Student: What are the target and the starting binder?

Tutor: The target is a bacterial PEP-utilising enzyme mobile domain-containing protein: MKVIAQGYNSFETKKSSEGEVVYLPNPQSVIKLIQSGKLKEHILLVQGGTTTFLSPALTMGAIGVITLSGAPESHLGILSREFQMPCVMTAHLVDSDTRYVTGGDNDAHFGAMISRLQGKRVRLDCSDVEQGKIVELD

The binder is a nanobody, numbered sequentially along its chain: QVKLEESGGGLVQAGGSLRLSCAASGSLSRFNSMGWFRQAPGKEREFVADIPITGRSTYYADSVKGRFTIYRDNYKNTVYLQMNSLKPEDTAVYYCNASGPRASDSYWGQGTQVTVSS

Folding the sequences together gives this model.
């Protein structure tokens, strides 16, 4: 097991969530996951912390979220605390110097993050007050 | 320009089987996932099955679990839906859908009719 990515912790919690990462690019992807009955088996990966289409998944008991952009005071940050759901925000790979750049071109960074995380089984470690860690499981 | 071509629809008796195919105009690697929706006359389009391009998971609506199997052939850039134990309520136009990594990247085929007779 090793830390493969990290970001801002939305809130400190001993709750540890594990699941296969699924990238959700749009509202339809959330609907598919909910209708499949597999929502609670997955750690949800979304691009932005202001993503509003994830709200139905949160109300239905999503177990964890990773965002590629956004701050803890954003929409998903607020909802994650409201639902007490582990949430690691504006994540980056620990073995890469590439980061989200506000107002910049983030396509390569997003692509690398999605490619590295999608389909991988991970654990969210949100025990530190500021840093959330994404631990790859076998 | 992305193009999706469905095939394999038709008329079949209840209890029978069909396999739908959705061939993409290029590599599947440019998509996040591909899958199937269906729409019966007078009803809303509904989710049937989905397969991410990477990972091990497949997703099914409750109404088709255990009867339908989605799988992909990356070499042929094609996603398949094996439909077994077909019921009259499976009668619909089946649409292939591919989602890209951006929210605006959603692509649809023209649809293929599946009719299951009693």
């Amino acid at each position: 097991m090793k830390v493969i990515a990290q970001g801002y912790n939305s809130f400190e919690t001993k709750k540890s969530s594990e699941g296969e990462v699924v990238y959700l690019p749009n509202p339809q992807s959330v609907i598919k996951l909910i209708q499949s009955g597999k929502l609670k088996e997955h750690i949800l990966l979304v691009q932005g912390g202001t993503t509003t289409f994830l709200s139905p998944a949160l109300t239905m008991g999503a177990i964890g979220v990773i965002t590629l952009s956004g701050a803890p005071e954003s929409h998903l940050g607020i909802l994650s605390r409201e639902f007490q759901m582990p949430c690691v925000m504006t994540a980056h790979l620990v073995d890469s110097d590439t980061r989200y750049v506000t107002g910049g071109d983030n396509d390569a960074h997003f692509g690398a993050m999605i490619s590295r995380l999608q389909g991988k089984r991970v654990r969210l470690d949100c025990s530190d007050v500021e840093q959330g860690k994404i631990v790859e499981l076998d | 320009q992305v193009k999706l071509e469905e095939s394999g629809g038709g008329l079949v008796q209840a209890g029978g089987s069909l396999r739908l195919s959705c061939a993409a105009s290029g590599s599947l690697s440019r998509f996040n996932s591909m899958g199937w929706f269906r729409q019966a006359p007078g009803k809303e389009r509904e989710f049937v099955a989905d397969i991410p391009i990477t990972g091990r998971s497949t997703y099914y609506a409750d109404s088709v679990k255990g009867r339908f199997t989605i799988y992909r052939d990356n070499y042929k850039n094609t996603v398949y839906l094996q439909m077994n134990s077909l019921k009259p309520e499976d009668t619909a136009v089946y649409y292939c859908n591919a989602s890209g990594p951006r929210a605006s990247d959603s692509y649809w085929g023209q649809g293929t009719q599946v009719t299951v007779s009693s």

Every structure and binding effect here is computed, not measured.

Student: Where does the nanobody sit?

Tutor: It covers the target's helix from Q28 to K38, nearby strand residues E20, Y23 and H42, and a patch including D107, I114 and Q118. The binder's framework residues F37 and F47 and its CDR2 residue D50 surround target K32, while CDR3 reaches target Y23 and D107. This design is our first template, and each variant is compared with the current template.

Student: What happens with D50Y, T54S and Y59L, all in CDR2?

Tutor: The variant is predicted to bind far worse. In the template, D50 forms a salt bridge with target K32, and T54's backbone hydrogen-bonds to target Q118. Y59 packs against target L33, S36, K38 and H42, also hydrogen-bonding to H42. Removing the charge and the aromatic ring could both matter, but no reliable pose emerges to show new contacts. The template stays.

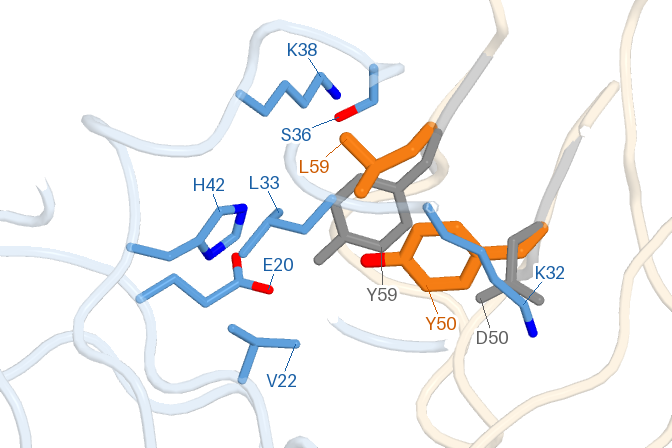
Y59L and D50Y are overlaid on the template's pose near target K32, L33 and H42, with old side chains gray, new ones orange and target residues blue. Throughout, dashed lines are the polar contacts of just the one model drawn; only those that persist from model to model count as bonds in the text.

Student: How about S99R alone, in CDR3?

Tutor: It is predicted to be very harmful and is dropped. The small serine only grazes target N26, Q28 and K32. The variant has no dependable placement, but a long, positive arginine plausibly crowds this spot or repels K32.

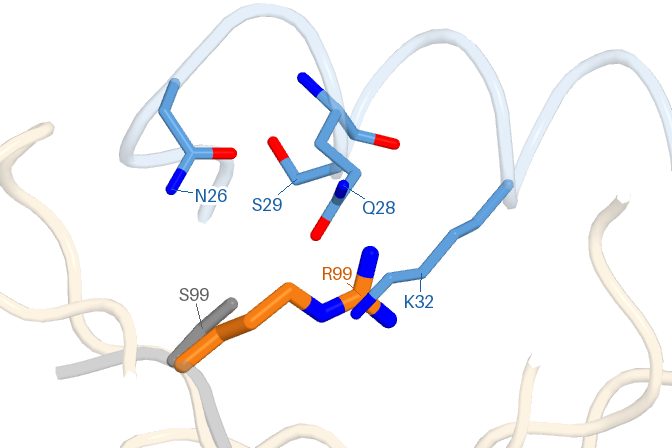
S99R is overlaid on the template's pose beside target N26, Q28 and K32.

Student: And D50N, Y59H and S99E together?

Tutor: This is expected to be a much weaker binder, so the template stands. Asparagine lacks the charge that pairs D50 with target K32, and histidine offers less packing surface than Y59. Glutamate adds a negative charge at 99, but the set yields no credible pose, and the edits' effects cannot be separated.

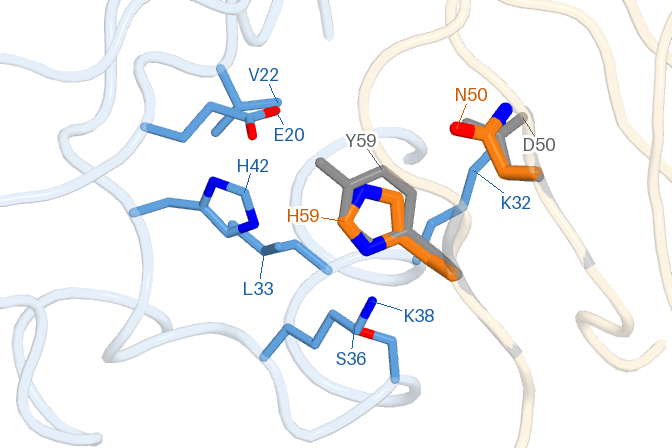
Y59H and D50N are superimposed on the template's pose near target K32, K38 and H42.

Student: What do M34V, T54L, S57T and P101Y do?

Tutor: They are predicted to stabilize the complex, and this variant becomes the template. In CDR3, Y101 keeps proline's backbone hydrogen bond to target Y23 and adds packing against Y23 and I114. In CDR2, L54 and T57 keep their hydrogen bonds to target Q118 and E20 while adding packing on Q118 and K38, respectively. Position 34, in CDR1, has no steady contact either way.

Hydrogen bonds from binder N32 to target Y23 and binder T58 to target K38 disappear. The added packing presumably outweighs that, though no single edit can take the credit.

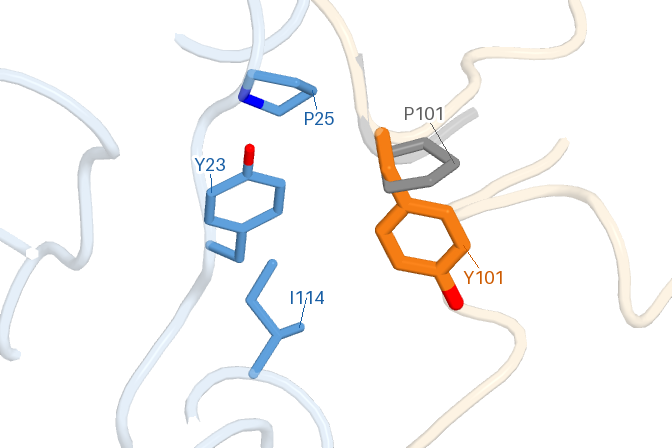
P101Y is shown with target Y23, P25 and I114.

Student: What about P52S, N97K and Y101H?

Tutor: That combination is predicted to bind much worse and is set aside, with no trustworthy pose. P52, in CDR2, only brushes target Q118. N97, in CDR3, now lightly touches target Q28 and K32, so lysine there could bring like charges together. Histidine may also cover target Y23 and I114 less well than tyrosine.

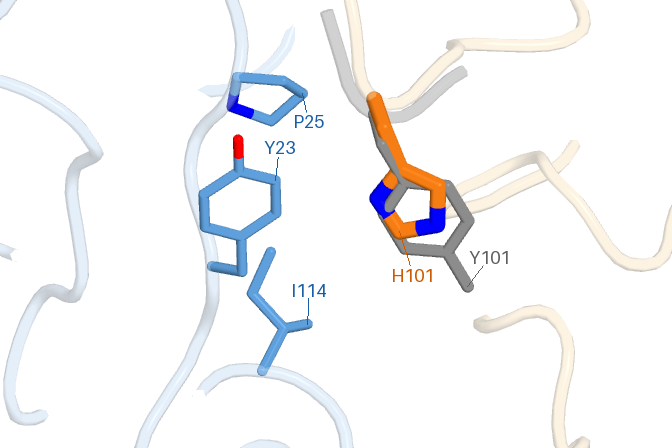
Y101H is laid onto the template's pose beside target Y23, P25 and I114.

Student: How do N97D, G100L, Y101F and D105S fare, all in CDR3?

Tutor: Together they are predicted to be harmful, and the template is unchanged. Yet D97 gains a salt bridge to target K32, and F101 retains tyrosine's contacts with target Y23 and I114. Positions 100 and 105 still just graze target P25 and N26, respectively. The contacts don't explain the loss, although replacing a flexible glycine might strain the loop.

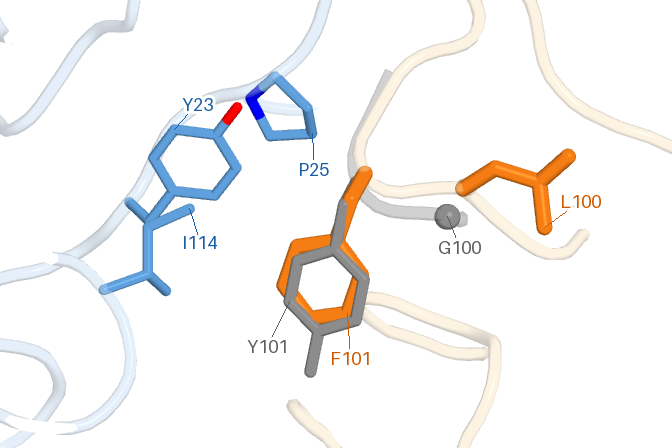
Y101F and G100L appear with target Y23, P25 and I114.

Student: What comes of D50Y, L54G, Y101W and R102H?

Tutor: They are predicted to destabilize the complex severely and are not kept. They remove the charged side chains that pair with target K32 and D107, along with the leucine resting on target Q118. With no reliable pose, we cannot tell whether tryptophan itself fits against target Y23 and I114.

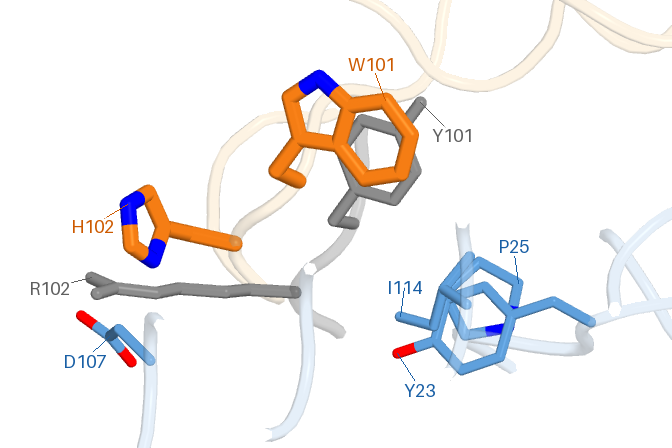
Y101W and R102H are overlaid on the template's pose near target Y23, D107 and I114.

Student: And P52I by itself?

Tutor: It is predicted to bind better and joins the template. Proline hardly reaches target Q118, whereas isoleucine packs against it. Binder L54 loses its backbone hydrogen bond to Q118, and T57 its packing on target K38. Because this edit stands alone, the gain belongs to it, probably through the branched side chain covering the nonpolar stem of Q118.

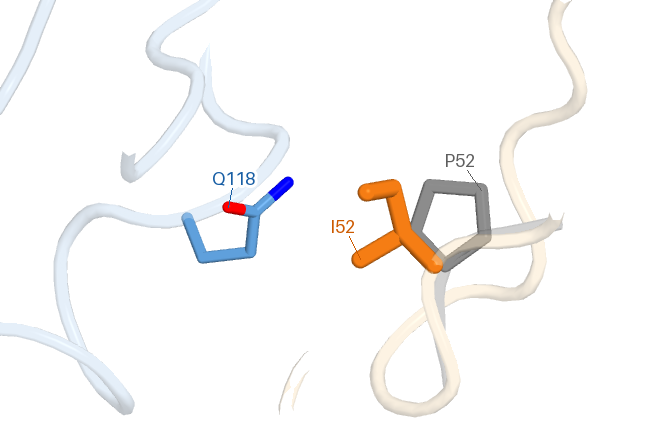
P52I is shown beside target Q118.

Student: What about F31L, A103P and S106N?

Tutor: This variant is expected to be a stronger binder and takes over as the template. Position 31, in CDR1, has no steady contact before or after. In CDR3, P103 grazes target P25 and N26 as alanine does, and now Q47 too, while position 106 still only brushes target N26 and Q28. These contacts hardly explain the gain. Proline may steady the loop, but that is an inference about one edit in a group.

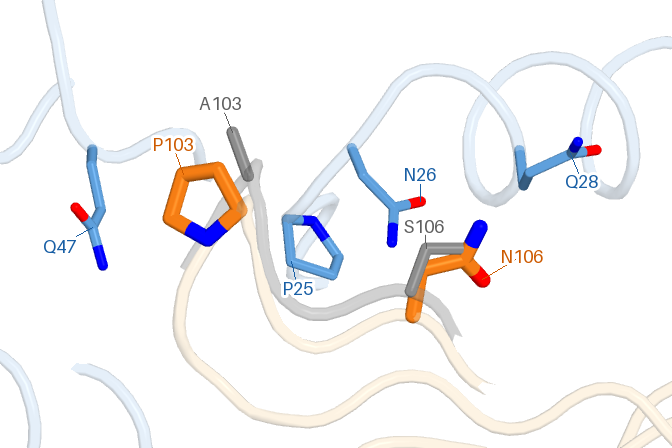
A103P and S106N are drawn with target P25, N26, Q28 and Q47.

Student: What does S99D do?

Tutor: It is predicted to be harmless, with no clear gain, so serine stays. In this template S99 hydrogen-bonds to target N26. Aspartate keeps that bond, packs against target P25 and forms a salt bridge with K32.

Nearby, binder N97 switches its hydrogen bond from target K32 to Q28, binder S33 gains one to K32, and binder F47 loses a backbone bond to target Q35. The gains and losses seem to cancel, perhaps because K32 already has an acidic partner in D50.

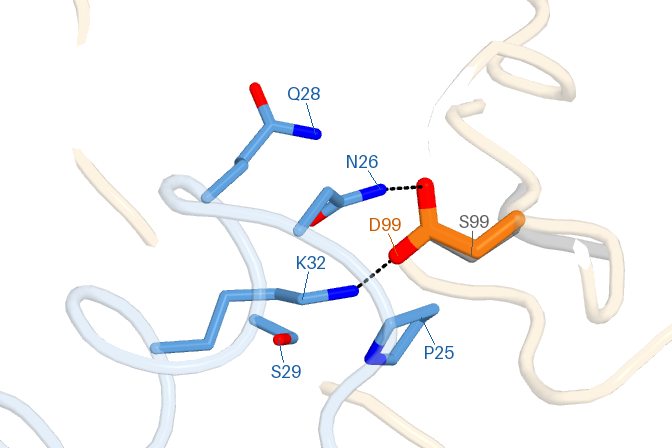
S99D is shown among target P25, N26, Q28 and K32.

Student: And N97Q, Y101L and N106L?

Tutor: The variant is predicted to bind about as well as the template, which stays. Q97 preserves the hydrogen bond to target K32, binder S33 adds one, and both Q97 and L106 pack against target Q28. L101 keeps the backbone bond to target Y23 and the packing on I114, but gives up tyrosine's packing on Y23 and its backbone bond to target Q47. Binder R102 also loses its salt bridge to target D107. The new contacts may offset those losses.

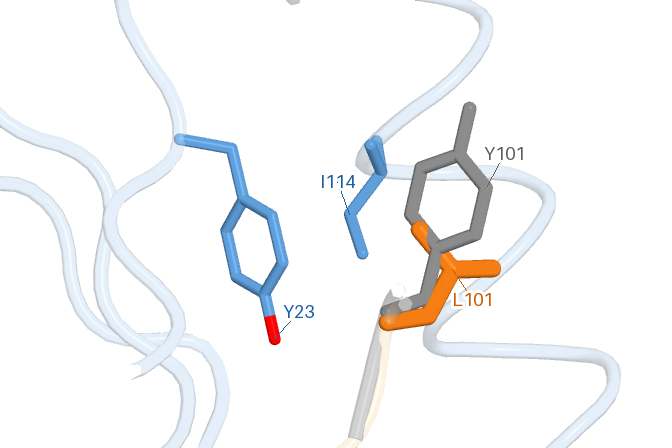
Y101L appears beside target Y23 and I114.

Student: What happens with R102S alone?

Tutor: That edit is predicted to destabilize the complex, so arginine is retained. R102 reaches from CDR3 to form a salt bridge with target D107, while the short, neutral serine merely grazes target P25. The lost charge pair is the likely cost, here with no new packing to compensate.

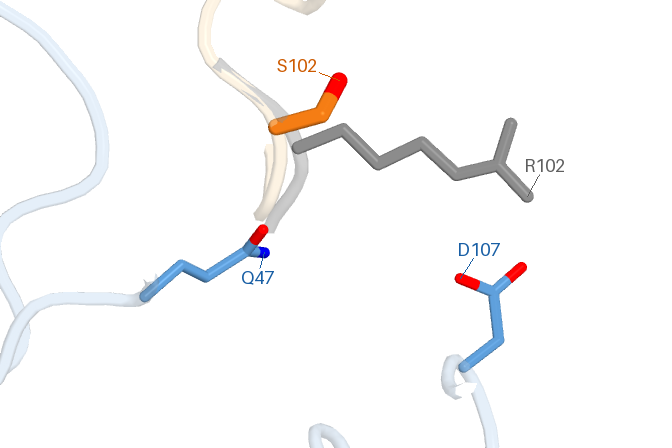
R102S is drawn with target Q47 and D107.

Student: And R30S, in CDR1?

Tutor: It is predicted to be harmless but no improvement, and the template stands. Neither side chain makes steady contact with the target, so this arginine, unlike R102, has no partner there to lose.

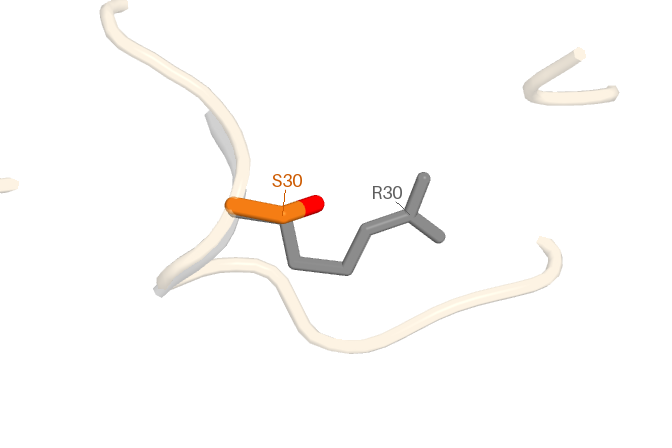
R30S is shown with no target residue close enough to draw.

Student: How about S99V, G100W and P103V?

Tutor: The result is expected to be a far weaker binder and is dropped. V99 trades the hydrogen bond to target N26 for packing on P25 and Q28, and W100, like glycine, barely reaches P25. V103 goes from proline's light touch to packing on target P25, N26 and F53, with a backbone bond to N26.

Elsewhere, binder N32 and L54 gain packing on target P25 and I114, respectively, but Y101 stops packing on target Y23. The contacts don't account for so large a loss; replacing both glycine and proline may distort CDR3.

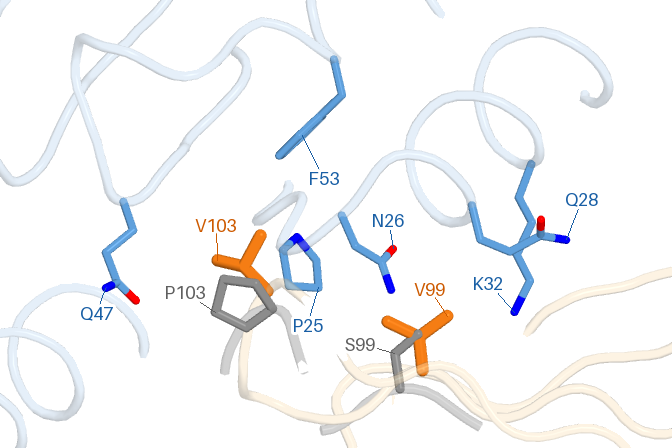
P103V and S99V are shown near target P25, N26, Q28 and F53.

Student: What do S33L, D50S, I52E and N106G do?

Tutor: They are predicted to be strongly harmful and are discarded, giving no dependable pose. Serine at 50 cannot form the salt bridge with target K32, and leucine at 33, in CDR1, may crowd that lysine. Glutamate puts a charge where I52 packs on target Q118, while glycine replaces N106's light contact with target N26 and Q28. Any of these could contribute.

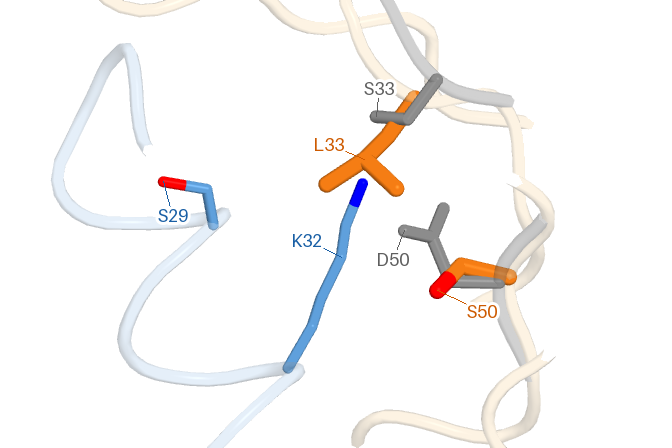
S33L and D50S are superimposed on the template's pose beside target S29 and K32.

Student: What about N32V, L54V, N97Y and P103L?

Tutor: This variant is predicted to bind far worse, and the template remains. In the template, binder N32 and P103 touch the target only lightly, L54 packs on target Q118, and N97 hydrogen-bonds to target K32. Valine shortens the reach at 54, and tyrosine may be too bulky at 97, but no convincing pose is available to check either idea.

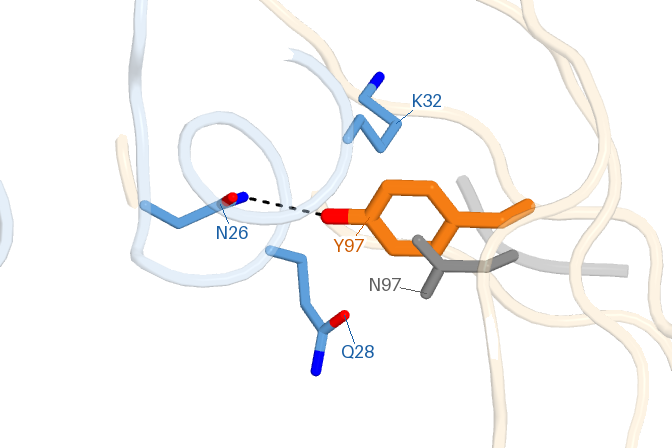
N97Y is shown with target N26, Q28 and K32.

Student: And I52H, Y59Q, P103L and N106T?

Tutor: They are predicted to destabilize the complex greatly and are not adopted. H52 still packs on target Q118 and adds V22, L103 gains packing on target N26 and F53, and T106 remains peripheral. Binder N32 regains its hydrogen bond to target Y23. However, Q59 keeps only the packing on target L33 and S36, losing K38 and H42, including the hydrogen bond. Losing tyrosine's broad contact is a plausible cause, though it is not isolated.

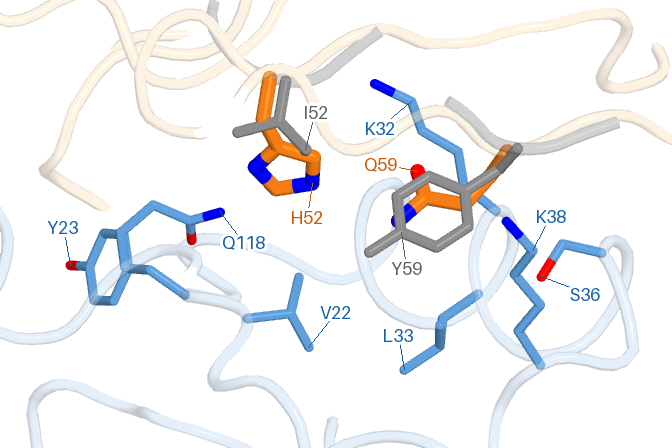
Y59Q and I52H appear with target V22, L33, S36, K38 and Q118.

Student: Which design comes out best overall?

Tutor: The template carrying F31L, M34V, P52I, T54L, S57T, P101Y, A103P and S106N. It is predicted to bind far better than the start, with a confidently modelled interface: QVKLEESGGGLVQAGGSLRLSCAASGSLSRLNSVGWFRQAPGKEREFVADIIILGRTTYYADSVKGRFTIYRDNYKNTVYLQMNSLKPEDTAVYYCNASGYRPSDNYWGQGTQVTVSS

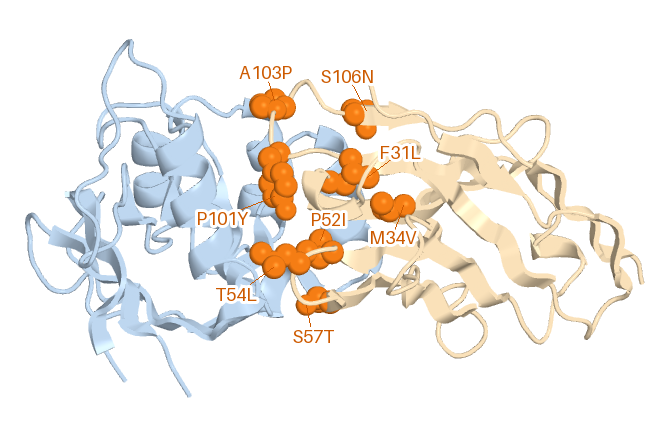
The final complex shows the target in pale blue, the binder in pale orange and side chains differing from the start as orange spheres.

Student: So what does this target want from a binder?

Tutor: The predictions favor an acidic D50 against target K32, supported by binder F37, F47 and N97, and a basic R102 against target D107. They favor tyrosine at 59 across target L33, S36, K38 and H42, aliphatic side chains at 52 and 54 against target Q118, and a large hydrophobic residue at 101 near target Y23 and I114. Small polar residues at 57 and 99 supply hydrogen bonds to target E20 and N26. Single edits support I52 and R102 directly, while the case for D50, Y59, L54 and Y101 rests on combinations.

They disfavor arginine at 99, and combinations that replace D50, Y59, G100 or P103. Extra salt bridges to target K32 bring no net predicted gain in these variants, so judge each new contact by what it displaces.